Interviewer: The target is the flagellar brake protein YcgR from Thauera aminoaromatica: MAELSTPSPASPAPLDGGRGDELEKFTLRGARQILQLLQDLITHRGLITAHTGGGHSFMTAVLKVDEERGRVVLDPSPDPQANRRALAAPRLTCVTQLDGIRIQFPLVGLGEGQDKGRPALFAPLPAEMLRLQRREFYRLQVPLAHELSCLLKAEDLARKPVEVSARVIDIGAGGVAVVVPTGAAEFVIGGTLPACRLALPDGEPIELDLEVRNLNRQTQRNGTEQLRVGLRFAALPRAADTRIQRYIFKTERALNAKARGGL

The starting nanobody, numbered sequentially like the target, is: DVQLVESGGGLVQAGGSLRLSCAASGFTFSSYAMYWGRQAPGKGREWVSGITSSGYSTAYASSVKGRFTISRDNAKNTLYLQMNNLKPEDTALYYCAREWPSTDAKYARYMQHWGQGTQVTVSS

Predicted complex (target, then binder):
Amino acid sequence: MAELSTPSPASPAPLDGGRGDELEKFTLRGARQILQLLQDLITHRGLITAHTGGGHSFMTAVLKVDEERGRVVLDPSPDPQANRRALAAPRLTCVTQLDGIRIQFPLVGLGEGQDKGRPALFAPLPAEMLRLQRREFYRLQVPLAHELSCLLKAEDLARKPVEVSARVIDIGAGGVAVVVPTGAAEFVIGGTLPACRLALPDGEPIELDLEVRNLNRQTQRNGTEQLRVGLRFAALPRAADTRIQRYIFKTERALNAKARGGL
Amino acid sequence: DVQLVESGGGLVQAGGSLRLSCAASGFTFSSYAMYWGRQAPGKGREWVSGITSSGYSTAYASSVKGRFTISRDNAKNTLYLQMNNLKPEDTALYYCAREWPSTDAKYARYMQHWGQGTQVTVSS
């Protein structure tokens, strides 16, 4: 069975980075640093969201670094349309997370080919990688076993009100990211979703207003398409904020203890 | 190929009104949420307004809420922005987009399929 047990949580919208802005100090440009970071992604089997533009992305992974040819090798999507969009894109913006740290890097010149007889995507090594080690960008990756969900009040494609139970894939101080099946509802960036209900494990659901900050159509590793919705907490009550922070803290401690205990 | 063509800009006195249009081609317009953005000289891109594919739901930046109205005509493949009570700070190049990566213009703007924009200049 293909390893789909941990859906990638690393789908925040790409950050606008470059020289001379506040992100520059988090940008790695040394060849050795880039190779080491790519190798770390391979070692941790990190899932990567590759943004192809036009609000489309697909899930991938770095399979290897071909140092001799100066290329990265990526896992293609089982959805041929996702692969065609990737190959037609002038660049991919790859986003992932390693040990709670956001990683972002561009790939240009993507091509298709074979790696050990299997289809693969190839690109030159990136000239830079963003390694954003700042706490305001921290997003707890929600363990699948927690089954966190958020009930959204939205509009379906037939212009009718609908309630959508969306799985929470990450949570931070300022919001959540959720996934819904493509076509379950329509959202508009900037729209407000009033009286949504966030279900945490430790009590009654939290009623809160959410603002749609980003939308992304993601092709999953199994080829199915989901809509990733980035949601900001609007006017979060103090009691709700406390419960969210407690959940994040407790879950992070539990995940860290599990990692150490496995020694 | 996706094409977006904005029109309706111009010079207007403060307190005046303008109506912008965006003609869309090269894609199924009625299947996409649409957006207006703007960029003043020397400033970053700013999200202004968005509308769902059906037109049922709309959203506005706080700086324009109550003054601007987004609408669409799916039969004509056209997006509109009615701008009332214009202020000098509304002076910008206005453009429509089929996608918008985030309302947080400071950290993430990842746009394709930009039109060329239409200039709006508001004088005192």

Designer: Every structure and effect on binding here is a prediction, presumably a reasonable guess, and none is measured.

Interviewer: The first step swaps Y32E in the binder's CDR1. What happens?

Designer: It ranks about the same. Neither side chain holds a steady contact with the target, which may explain the indifference, although the pose moves. The starting design remains the template, the best so far, on which each swap is made.

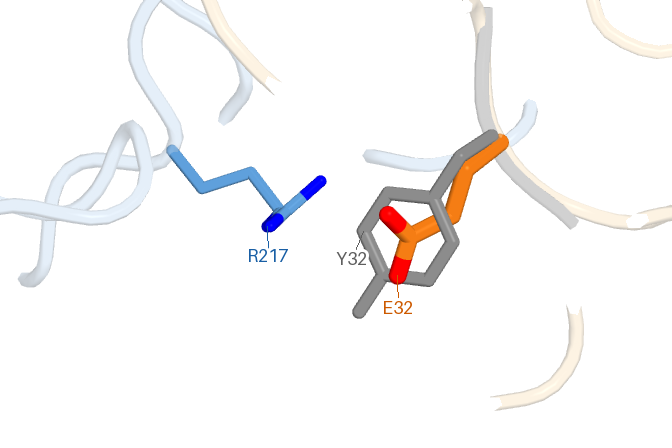
Y32E near target R217, with the old side chain gray, the new one orange and target residues blue. The close-ups each come from a single predicted structure, whose polar contacts are dashed; the description keeps to bonds found in a majority of the models.

Interviewer: And S53Y, in CDR2?

Designer: That ranks worse, so serine stays. It hydrogen-bonds to target E186 through both backbone and side chain. With tyrosine, the binder cannot be placed reliably. Perhaps the ring is too bulky for a spot that suits a small hydroxyl group.

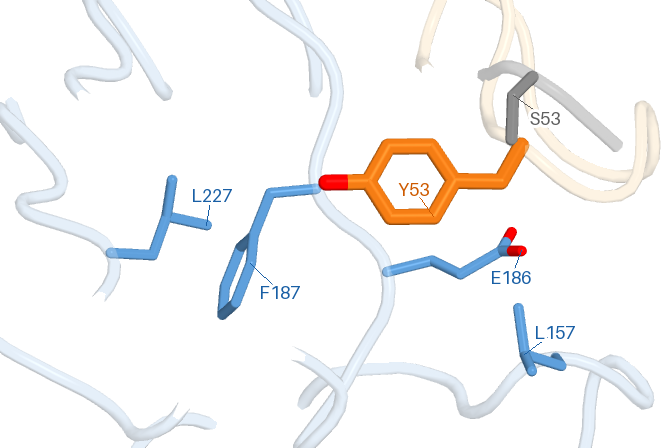
S53Y with target L157, E186, F187 and L227.

Interviewer: What does K106F do in CDR3?

Designer: The ranking hardly moves, and the template stands. Lysine's salt bridge to target E22 gives way to packing against target L23, R102, L132 and F137, plus a backbone hydrogen bond to Q104. The binder shifts, however, and its Y35 and S53 lose hydrogen bonds, possibly cancelling the gain.

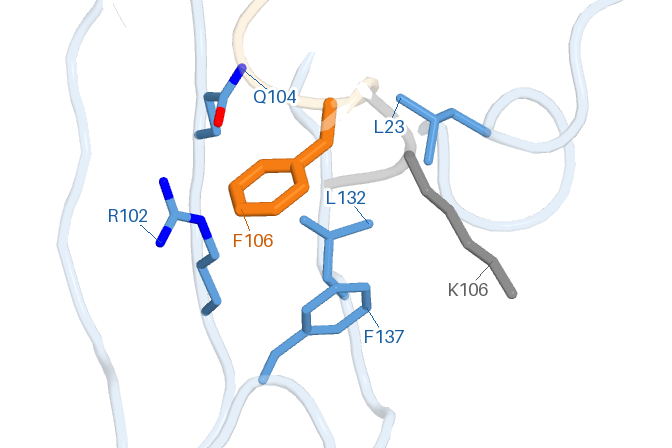
K106F with target L23, R102, Q104, L132 and F137, the old binder laid onto the new pose.

Interviewer: What about K106Y?

Designer: It ranks better and becomes the template. Tyrosine also gives up the salt bridge, settling against target P14, L23 and F137. In the shifted pose, binder E99 loses its salt bridge to target R217. The nonpolar neighbours plausibly suit a ring, but phenylalanine brings no gain, so the hydroxyl or the different pose probably matters too.

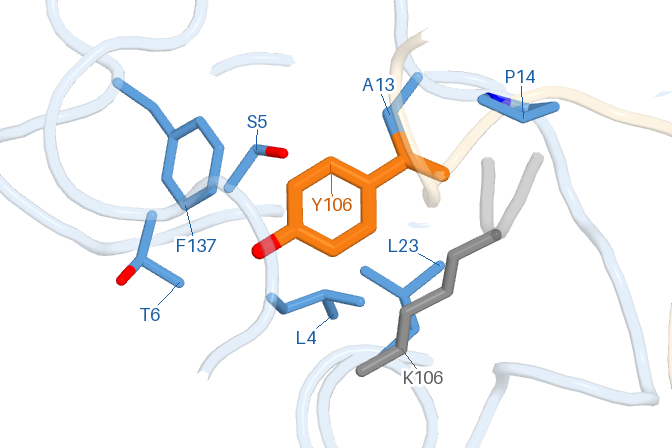
K106Y with target residues including P14, L23 and F137, the old binder laid onto the new pose.

Interviewer: Staying there, how does Y106L fare?

Designer: About level with the template, which keeps tyrosine. Leucine lies against target R102, L132 and F137 in an altered pose, and its backbone hydrogen-bonds to R102 and Q104. An aromatic ring therefore seems optional.

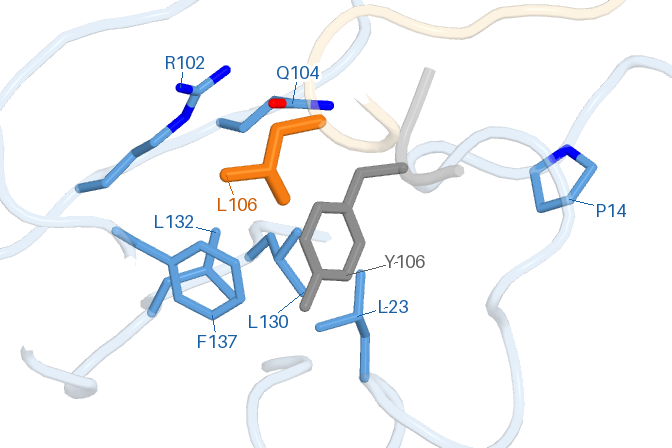
Y106L among target P14, L23, R102, Q104, L132 and F137.

Interviewer: And Y106T?

Designer: This ranks slightly worse and is dropped. Threonine still reaches target L23 and F137, and adds hydrogen bonds to R102 and Q104. But as the pose changes, binder Y56 leaves target E155, and binder T103 loses a hydrogen bond to target R213. The small cost may arise there.

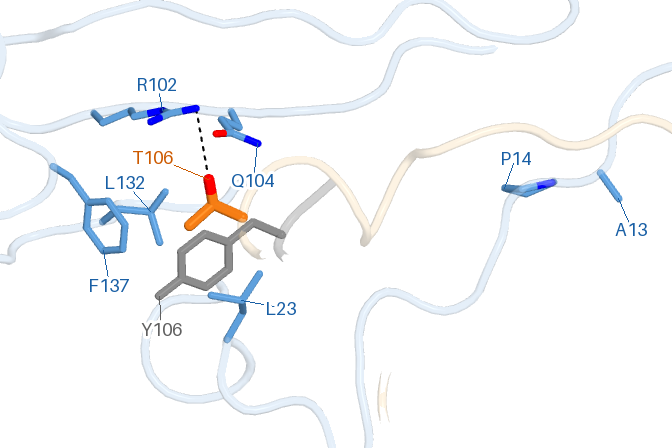
Y106T with target L23, R102, Q104, L132 and F137.

Interviewer: Back in CDR2, what comes of Y56R?

Designer: No real change in rank, so the template stays. Tyrosine rests against target E155 and R159. Arginine keeps only R159, bringing two positive charges together. New contacts elsewhere, including binder Y32 with target H56, may offset that repulsion.

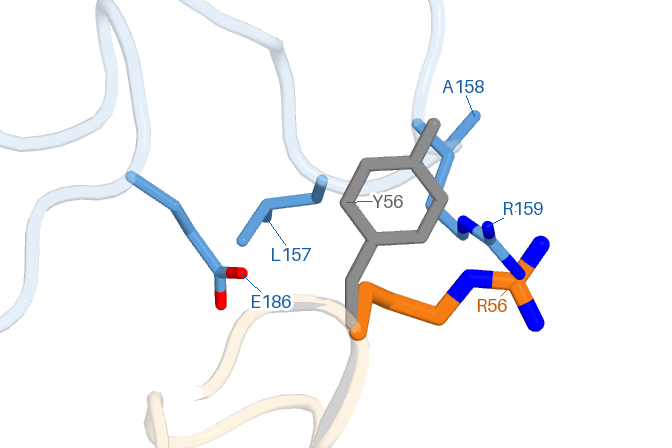
Y56R with target L157, A158, R159 and E186, the old binder laid onto the new pose.

Interviewer: The next step is R109E, in CDR3. How does it rank?

Designer: Far better, and it is carried forward. Arginine has no stable partner, whereas glutamate sits against target H51. The binder repositions, and its Y107 now packs along target Q104, F105 and P106 in a strand. Glutamate forms no salt bridge, so the benefit may come from a shorter, oppositely charged side chain letting the loop settle differently.

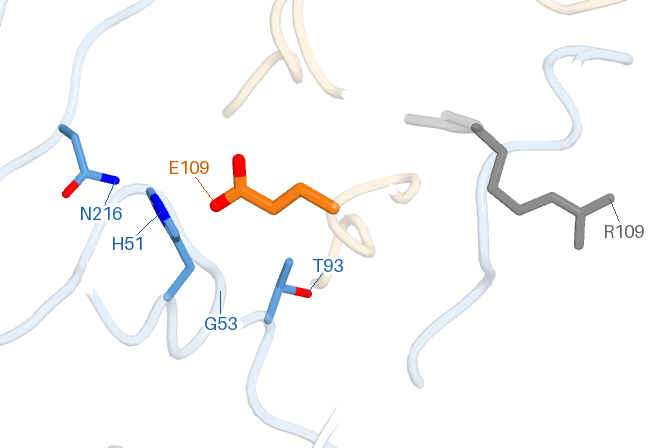
R109E with target H51, G53, T93 and N216, the old binder laid onto the new pose.

Interviewer: What about D104N, in the same loop?

Designer: It ranks far worse, so aspartate stays. Aspartate only grazes target R213 and N214, yet asparagine leaves no dependable pose. The two are nearly the same shape, which suggests the negative charge matters near R213. Those faint contacts alone don't explain so large a drop.

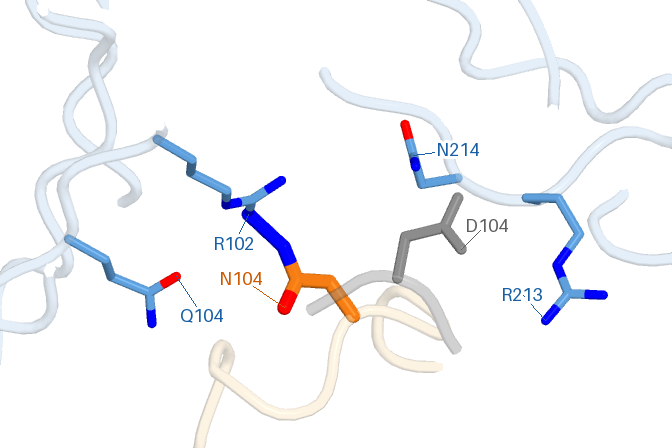
D104N with target R102, Q104, R213 and N214.

Interviewer: And the swap E109H?

Designer: Histidine ranks worse, and the template keeps glutamate. The residue leaves target H51 for P14, and binder Y107 loses its contact with target Q104. Of the three side chains tried here, the acidic one seems to support that loop arrangement best.

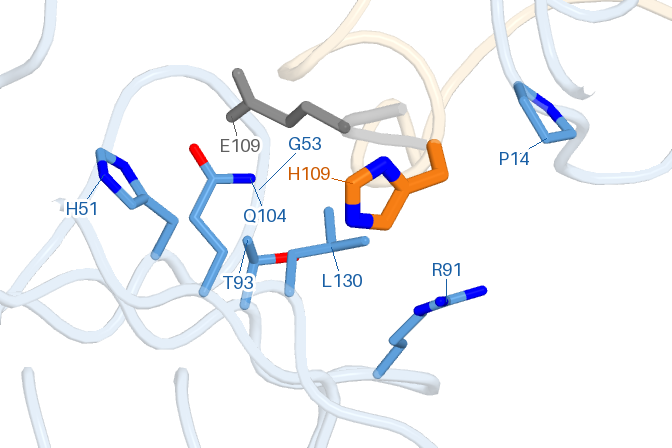
E109H with target residues including P14, H51, T93 and Q104.

Interviewer: How does T103F, also in CDR3, compare?

Designer: It ranks far better, giving a new template. In the outgoing one, threonine offers just a hydrogen bond to target R213. Phenylalanine lies against target I189, G190 and R213, and pairs backbone to backbone with R213. Its binder neighbours engage too: S102 hydrogen-bonds to target N214, and D104 packs against R213. The broad ring probably covers nonpolar surface that threonine cannot, steadying the loop along this strand.

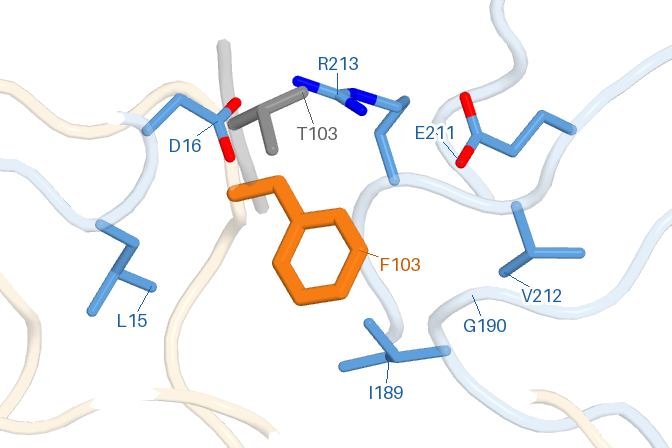
T103F with target residues including I189, G190 and R213.

Interviewer: What does S57D do in CDR2?

Designer: That swap ranks far worse and is discarded. Serine only brushes target E155, but with aspartate the prediction finds no trustworthy placement. Repulsion is a plausible cause, since this loop faces target E155 and E186, both acidic.

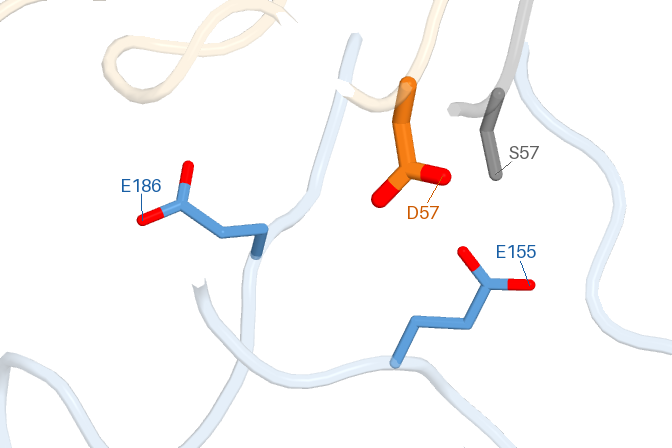
S57D with target E155 and E186.

Interviewer: And A108L, in CDR3?

Designer: It is roughly a tie, so alanine remains. Leucine keeps the backbone hydrogen bond to target T93, adds one to R91, and touches P12, A13 and P14. Meanwhile binder S53, S54 and E99 lose hydrogen bonds, so the gains and losses may balance.

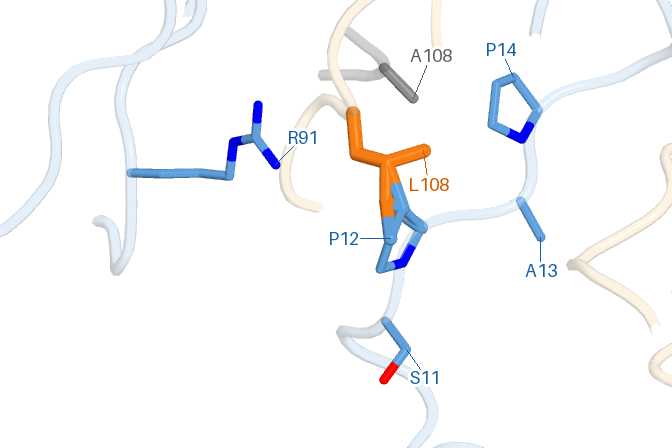
A108L with target S11, P12, A13, P14 and R91.

Interviewer: What happens with Y106V on this template?

Designer: It ranks much the same, and tyrosine is retained. By now tyrosine packs against target G20, L23 and L130 and hydrogen-bonds to E24 and T27. Valine loses those side-chain bonds but, despite a shift in pose, keeps L23, L130 and the backbone bond to Q104. The hydroxyl appears dispensable in this setting.

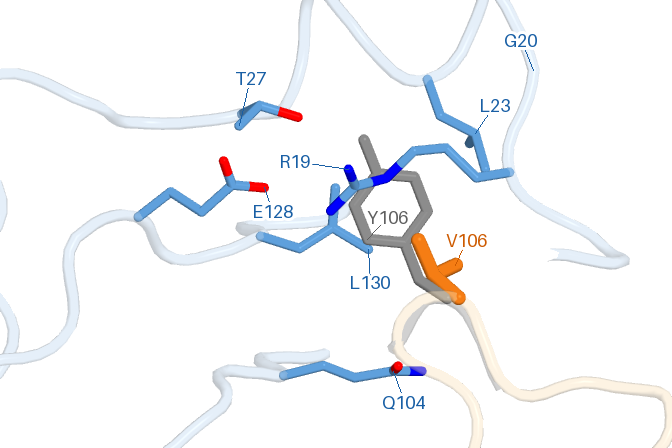
Y106V with target R19, G20, L23, T27, Q104 and L130.

Interviewer: Which design comes out on top?

Designer: The one carrying K106Y, R109E and T103F, which ranks far better than the start and has a confidently predicted interface: DVQLVESGGGLVQAGGSLRLSCAASGFTFSSYAMYWGRQAPGKGREWVSGITSSGYSTAYASSVKGRFTISRDNAKNTLYLQMNNLKPEDTALYYCAREWPSFDAYYAEYMQHWGQGTQVTVSS

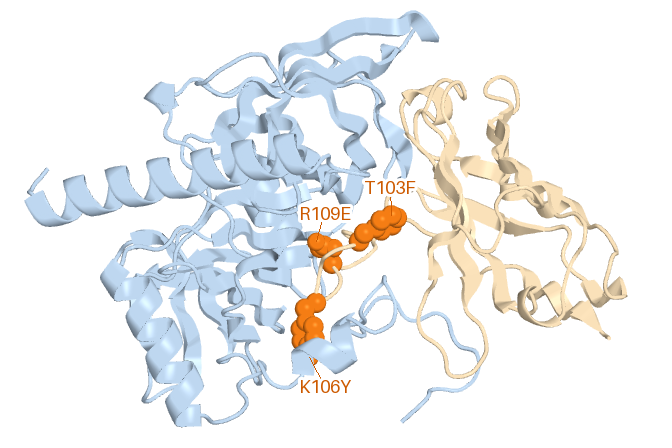
The whole final complex, target pale blue and binder pale orange, with side chains that differ from the start as orange spheres.

Interviewer: So what does this target want from a binder?

Designer: The predictions favor an interface led by CDR3. They prefer phenylalanine at binder position 103, against target I189, G190 and R213. Aspartate suits 104, where it ends up in salt bridges with target R19 and R213, and glutamate suits 109, against target H51 and T93. Binder Y107 lies along target Q104 to P106.

At binder position 106, tyrosine is favored over lysine. Leucine and valine each match tyrosine where tried, threonine falls slightly short, and phenylalanine only matches lysine, so hydrophobicity alone is a poor guide.

Outside CDR3, binder Y35 and W47 cover target V188 to G190, though no swap tests them, and the small hydroxyl-bearing T52, S53 and S54 hydrogen-bond to target E155 or E186. The predictions argue against a bulky ring at binder position 53, an acid at 57, losing the charge at 104, and arginine or histidine at 109. Positions 57 and 104 suggest checking nearby charges even where a side chain hardly meets the target.